The target is an AlpA family phage regulatory protein from Gammaproteobacteria.

Target sequence: MLNTTPTPTEILKQYAESERFCREAERKRITTLSRSQAWQLEKQGRFPKRRKIGNTNVWLLSDLLYWIAQQEEV

Starting antibody Fv, with each chain numbered sequentially: VH: QVQLVQSGAEVKKPGSSVKVSCKASGGTFSYLIIGWVRQAPGQGLEWVGSVNPKYGSTNYARKFQGRVTITADKSSNIAYMELTSLRFEDTAVYYCARVLIPDDDEDDYDYSDDFDVWGQGTTVTVSS VL: QSALTQPPSASGSPGQSVTISCTGTYNNIGGGYGVSWYQQHAGKVPKLMIFEDSKRPSGVPDRFSGSKSGNTASLTVSGLQAEDEADYYCSSLTDGDDTLVFGGGTKLTVL

The two are predicted to dock like this:
């Protein structure tokens, strides 16, 4: 059995979190990216796609944490 | 209340590296953004980069991209800033600082980037 | 070559008001996410005085006020006191390449 991508449950557990939607301010605090930085990466397919709840942009926490886990130190 | 205590002064040669530590006490480290700001002698404040200690995410000023690594060890409440390939121009006081955290989860904290708690500073001197 | 432009100095007499400007671009002030002001006495660490353009942290007297219009932010210090003599730095949370930038600083002298 090979699993090369953690499930949302596994990634949330790694960071001691429960699933939630994150709005722009929390997305910024979690990733440290500005709105423009996140948008540029999303356009390149290198950041989780935003979702809409009404007129509000949101991200799944598990998507943000997966993205963080994929970034290399140094 | 949170206090930030930094490692002691360093004297380094050009081309070497320095790693400055910043230990938080009196509060939880895992819920704070830690920023690094430097000040060269007689000069102004300059943002170096930031880390979220809970998730390990970082953002660096473009000027330092490729030479700086900011890390955090949430189990010890210590953040680190390492600057490599040191130049004479890197002589400065290096501060760690905590980003102001709004009182609760409301939207009012959406755009805070403000440093309300500062470490005492670490003098790094780059000299031959 | 600070991203935000401040006058290098300002002065006033005790009891007067002084205003320090901080000018940038749309990307770093007008369309940014908030301007902050820091006070730094000689040999001391910076202290946050204003955040989110005009808000004061707890313990900062209301004679310190901030405002923003277009691409210019302003710090006004009214009722000047000798203890206000310090360097003042603006900063902005930007929508640019560097998410945080500082002004070059203003030395405030109380005559």

All structures and binding effects described here are predictions from modelled interfaces, not measurements.

## Step 1: heavy L100->Y

Carrying heavy L100->Y, the binder is predicted to bind like the running best, here the starting design. Neither leucine nor tyrosine at this CDR-H3 position makes steady contact with the target, so the ring apparently has nothing to engage. The leucine stays.

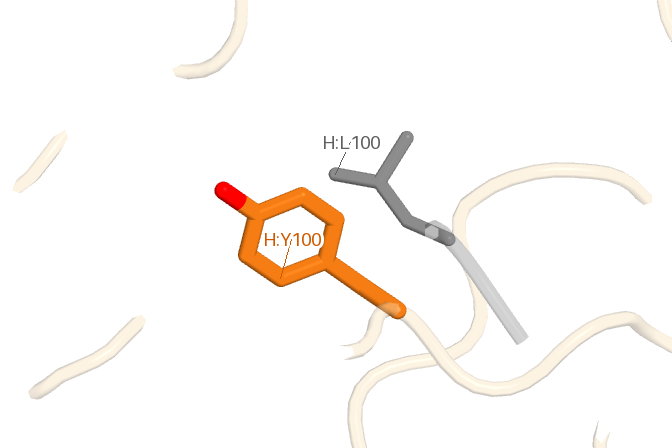
Heavy L100->Y, with the old side chain gray and the new one orange; target residues, blue in these close-ups, are too distant to appear here. In every panel, a dashed line is a polar contact in that particular model; the text goes by what most predictions agree on, which may be fewer bonds.

## Step 2: heavy Y55->L

After heavy Y55->L, the binder is predicted to hold the target far more loosely than the running best does. In CDR-H2, the tyrosine lies against target Y15, E17, I30, L65 and I68 and hydrogen-bonds to E17. Leucine is hydrophobic but lacks the ring and hydroxyl that probably suit this mixed surface. The variant cannot be placed reliably and is discarded.

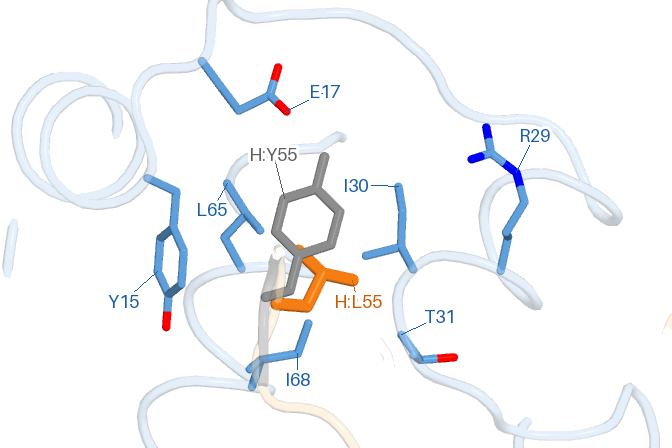
Heavy Y55->L with target Y15, E17, I30, L65 and I68.

## Step 3: heavy Y109->F/D110->A

The heavy Y109->F/D110->A variant, set against the running best, is an equivalent binder in the model. Neither original CDR-H3 residue has a steady target contact. The phenylalanine also has none, while the alanine only grazes target R29. Heavy E106 gains a backbone hydrogen bond to target R23 without evident benefit, and the pair is not retained.

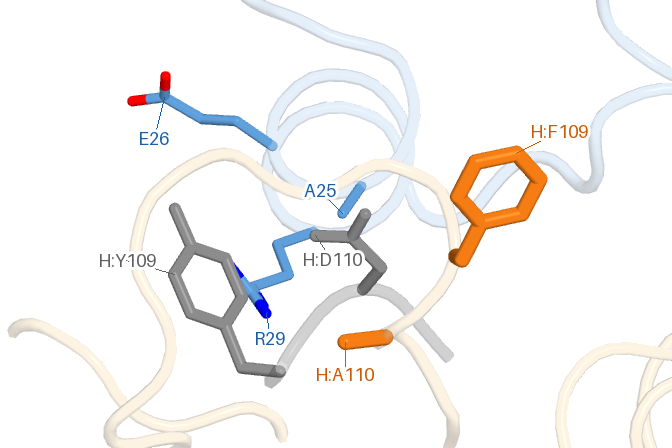
Heavy Y109->F/D110->A with target A25, E26 and R29.

## Step 4: heavy I101->D/light G31->Y

The heavy I101->D/light G31->Y change is predicted to help binding. Heavy position 101 has no steady contact before or after. In CDR-L1, the tyrosine reaches target R35, which the glycine did not, and light D95 now rests against target S36. An aromatic ring is a plausible partner for arginine, but neither mutation is tested alone, so the credit is joint. Both enter the running best.

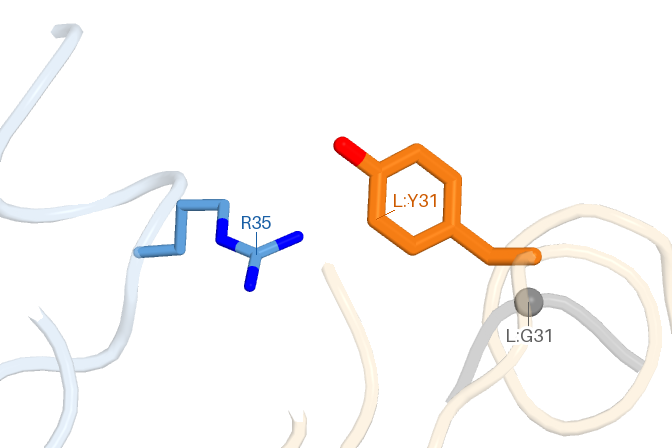
Light G31->Y with target R35.

## Step 5: heavy S57->Q

Binding-wise, the heavy S57->Q variant is predicted to be severely impaired. This CDR-H2 serine hydrogen-bonds to the backbone of target I30 and nestles against T31 and I68. Glutamine is also polar, but probably too long for so close an approach. No dependable binding arrangement emerges, and the serine remains.

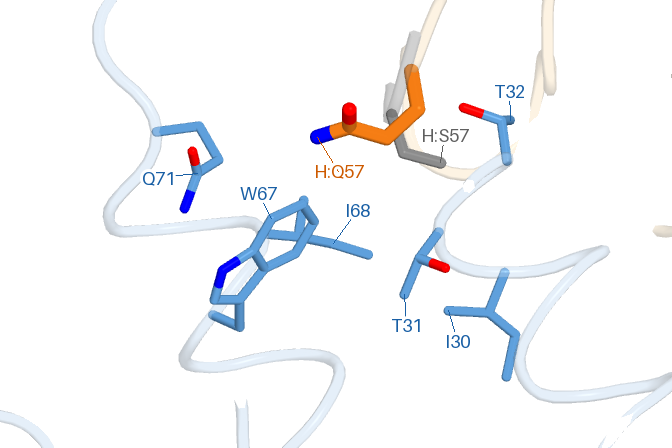
Heavy S57->Q with target I30, T31, T32 and I68.

## Step 6: heavy N59->W

Predicted binding with heavy N59->W worsens sharply. The CDR-H2 asparagine sits against target T32, shares hydrogen bonds with it that involve both backbones, and also bonds to target Q37. A bulky indole probably cannot fit this polar network. The modelled placement becomes uncertain, and the mutation is dropped.

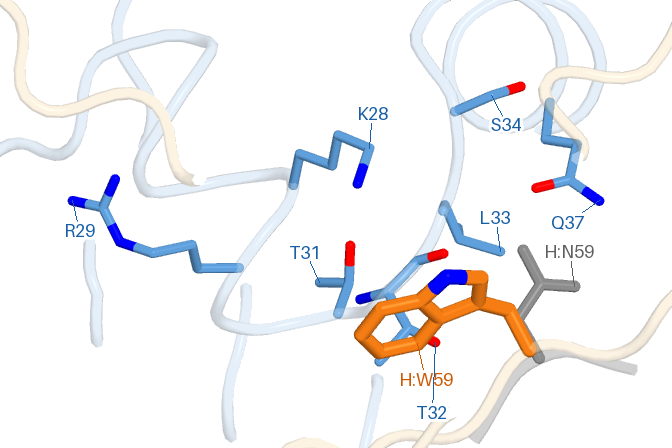
Heavy N59->W with target T32, L33, S34 and Q37.

## Step 7: light D95->G

Carrying light D95->G, the binder is expected to bind worse than the running best. Glycine preserves this CDR-L3 position's backbone hydrogen bond to target S36 but loses the packing against it. Elsewhere, heavy Y111 leaves target K28, and heavy D110 gains contact with target R35 while nearing the like-charged E24. Lost packing and repulsion may both contribute. The aspartate is kept.

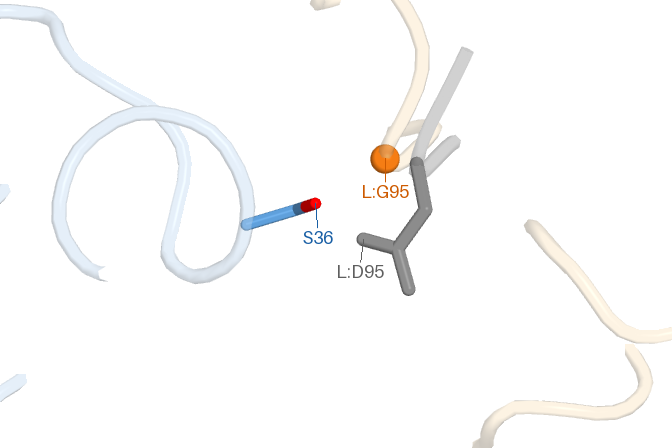
Light D95->G with target S36.

## Step 8: heavy S57->N/D113->E

After heavy S57->N/D113->E, the modelled binder holds the target much more loosely than the running best does. The mutations alter the serine bonded to the target I30 backbone and the CDR-H3 aspartate that forms a salt bridge with target K28. Glutamate conserves the charge, so crowding at position 57 is the likelier cause, though it is not isolated. The variant has no trustworthy placement and is set aside.

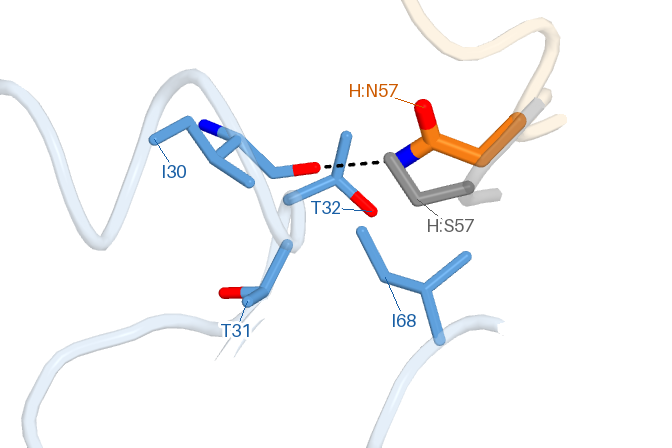
Heavy S57->N with target I30, T31, T32 and I68.

## Step 9: heavy P53->L

The heavy P53->L variant, set against the running best, is a stronger predicted binder. Neither residue touches the target steadily, and heavy Y111 loses its packing with target K28, so the contacts do not explain the gain. Removing proline's backbone constraint may let CDR-H2 settle more favorably. The leucine is carried forward.

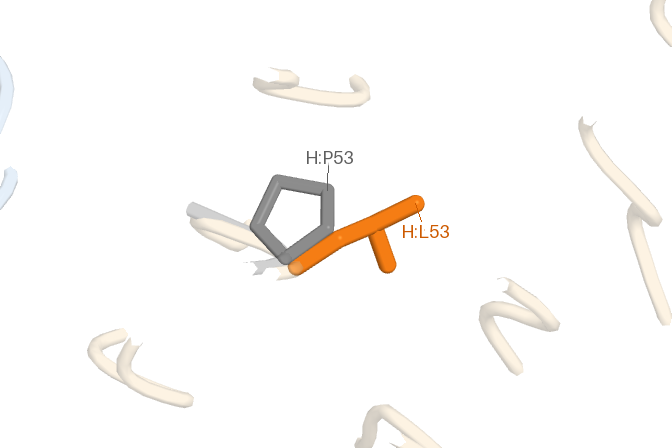
Heavy P53->L, with no target residue near enough to draw.

## Step 10: heavy Y55->H

The heavy Y55->H change greatly hurts predicted binding. Histidine offers a ring and hydrogen-bonding groups, but is smaller and more polar than tyrosine. It probably cannot cover target I30, L65 and I68 while also reaching E17. The model finds no convincing fit, and tyrosine stays.

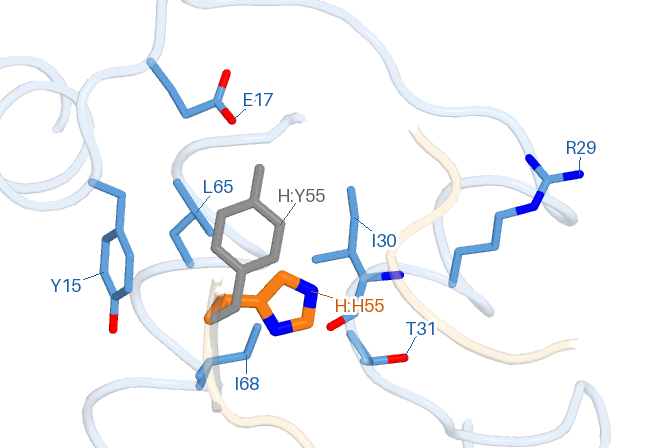
Heavy Y55->H with target Y15, E17, I30, L65 and I68.

## Step 11: heavy Y55->W/Y111->N

Binding-wise, the heavy Y55->W/Y111->N variant is heavily impaired in the model. Heavy Y111, in CDR-H3, has no steady contact in the running best, which directs suspicion to position 55 without proving it responsible. Tryptophan is aromatic, but wider and without the hydroxyl suited to target E17. The complex is poorly defined, and neither mutation is kept.

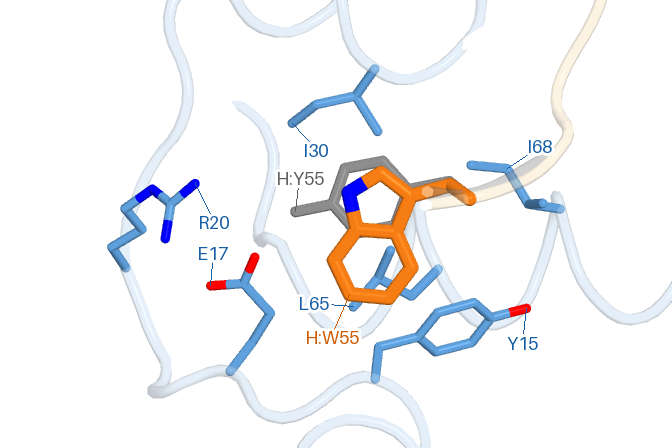
Heavy Y55->W with target Y15, E17, I30, L65 and I68.

## Step 12: heavy Y109->R/D113->E

Computed binding with heavy Y109->R/D113->E holds. Arginine gives up the tyrosine's faint contact with target A25, glutamate maintains the salt bridge to target K28, and heavy D108 comes to lie against target E24. Either acid therefore seems acceptable at position 113, which strengthens the case against heavy S57->N in step 8. The running best is unchanged.

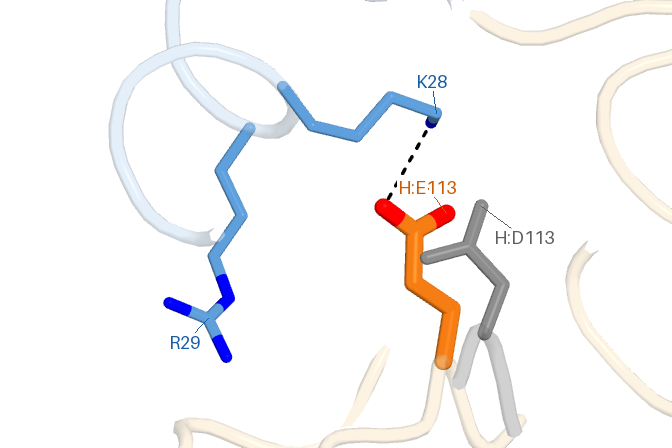
Heavy D113->E with target K28 and R29.

## Step 13: heavy G56->H

Carrying heavy G56->H, the binder is predicted to bind far worse than the running best. The glycine only brushes target E72, but it lies between heavy Y55 and S57. A side chain here may crowd the target or disturb a CDR-H2 turn that needs glycine's backbone freedom. With no reliable placement, the variant is discarded.

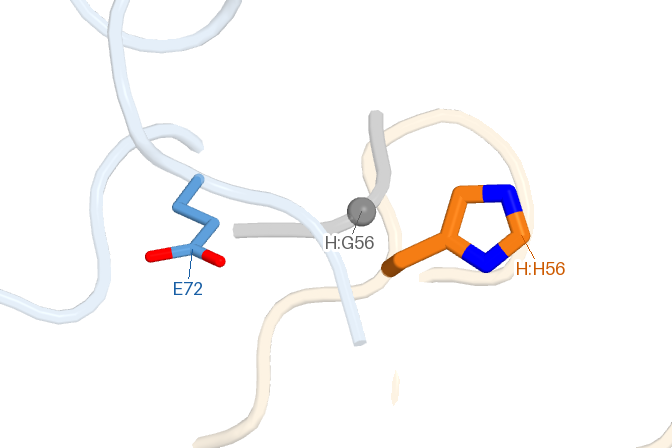
Heavy G56->H with target E72.

## Step 14: heavy N52->D

After heavy N52->D, the binder is expected to hold the target far more loosely than the running best does. This CDR-H2 asparagine hydrogen-bonds to the backbone of target R29, probably by donating to its carbonyl. Aspartate has nearly the same shape, but its charged side chain cannot donate. How the variant would sit is unresolved, and asparagine remains.

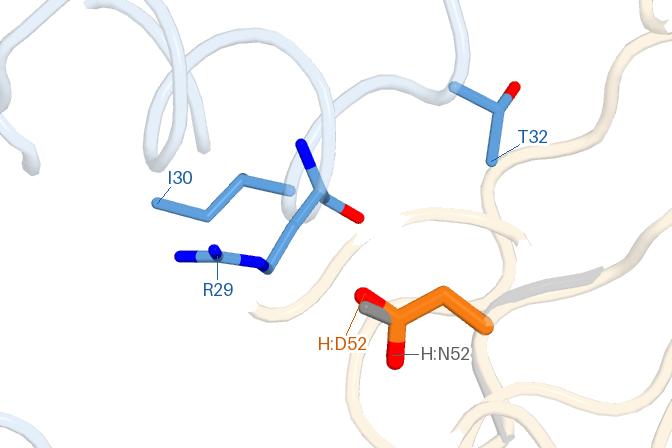
Heavy N52->D with target R29, I30 and T32.

## Step 15: light T99->P

The light T99->P variant, set against the running best, is predicted to be a stronger binder. Both residues lie against target S34, so the gain may be indirect, perhaps through a stiffer CDR-L3. Heavy E106 gains a salt bridge to target R29, while heavy D108 and Y111 meet target R23 and E24, respectively. Light D97 loses its backbone hydrogen bond to target Q37. The proline joins the running best.

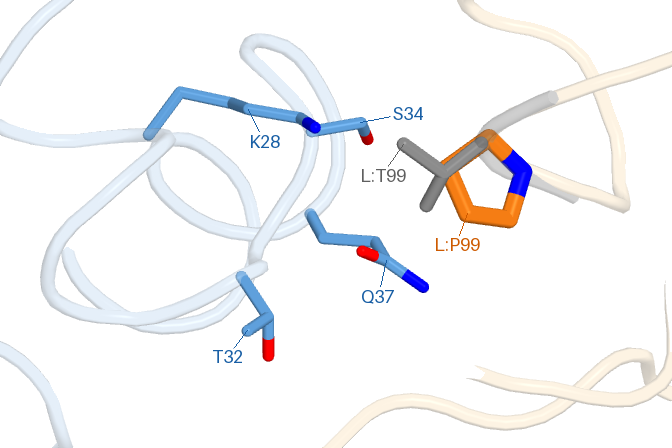
Light T99->P with target K28, T32, S34 and Q37.

## Step 16: heavy S57->H/D113->Y

The heavy S57->H/D113->Y change badly hurts modelled binding. Histidine puts a ring where serine approaches the target I30 backbone, and tyrosine removes the charge that pairs with target K28. Either could be damaging, and their effects cannot be separated. The binding geometry is uncertain, and both are rejected.

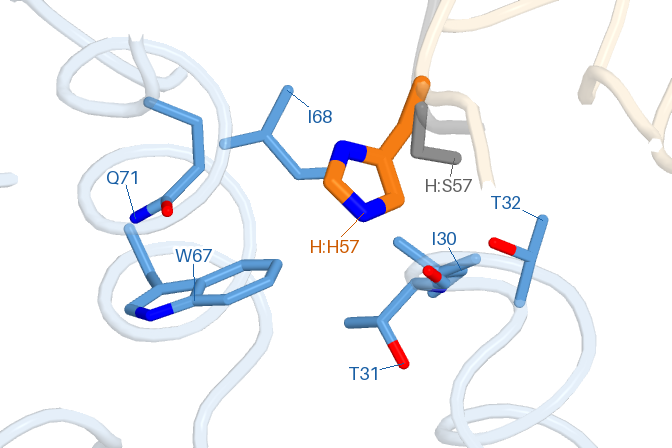
Heavy S57->H with target I30, T31, T32 and I68.

## Step 17: heavy N52->E

Binding-wise, the heavy N52->E variant is predicted to be greatly impaired. Like aspartate, glutamate cannot donate a side-chain hydrogen bond to the target R29 backbone, and it adds length. The shared result suggests that an acid is unsuitable here, despite the arginine nearby. No credible placement is found, and the mutation is not adopted.

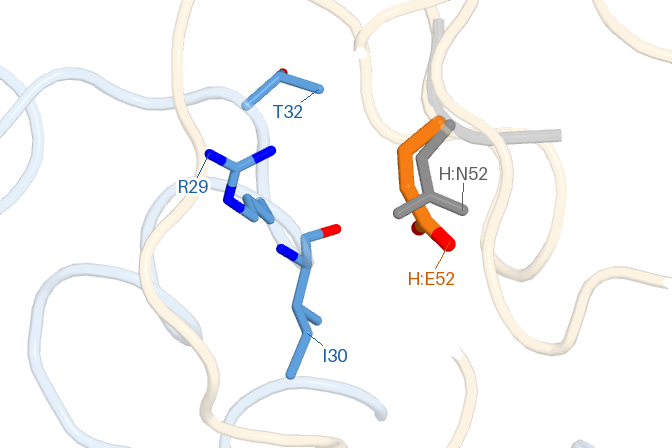
Heavy N52->E with target R29, I30 and T32.

## The resulting design and the target's preferences

The best design overall carries heavy P53->L/I101->D and light G31->Y/T99->P. It is predicted to bind far better than the starting design, with a confidently modelled interface.

Final sequence: VH: QVQLVQSGAEVKKPGSSVKVSCKASGGTFSYLIIGWVRQAPGQGLEWVGSVNLKYGSTNYARKFQGRVTITADKSSNIAYMELTSLRFEDTAVYYCARVLDPDDDEDDYDYSDDFDVWGQGTTVTVSS VL: QSALTQPPSASGSPGQSVTISCTGTYNNIGYGYGVSWYQQHAGKVPKLMIFEDSKRPSGVPDRFSGSKSGNTASLTVSGLQAEDEADYYCSSLTDGDDPLVFGGGTKLTVL

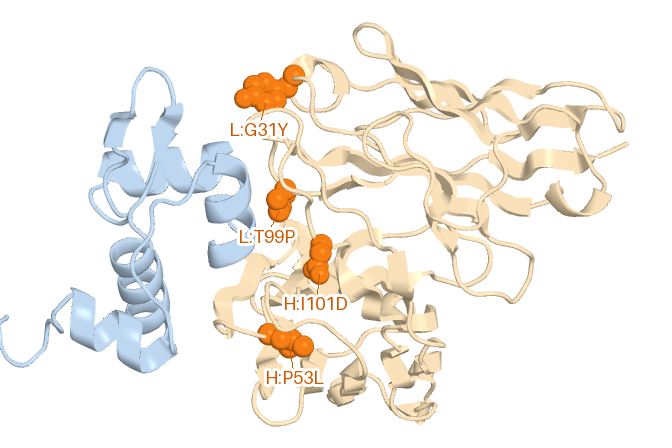
The final complex, with the target pale blue, the binder pale orange and the side chains that differ from the start as orange spheres.

The predictions favor a closely fitted CDR-H2. Heavy position 55 suits tyrosine, which covers the patch around target Y15, I30, L65 and I68 and bonds to E17, the salt-bridge partner of heavy K54. Small polar residues suit the target's R29 to T32 stretch: asparagine at heavy 52, serine at 57 and asparagine at 59. Glycine is favored at heavy 56, and leucine over proline at 53.

Around this core, the modelled interface pairs the target's basic residues with acids: heavy D108 with R23, E106 with R29, D113 with K28, and light D95 with R35. Glutamate also appears acceptable at heavy 113. The favored light chain places tyrosine at 31 against target R35 and proline at 99 against target S34.

The predictions argue against replacing heavy Y55, placing acids at heavy 52, enlarging heavy 56, 57 or 59, and removing the side chain of light D95.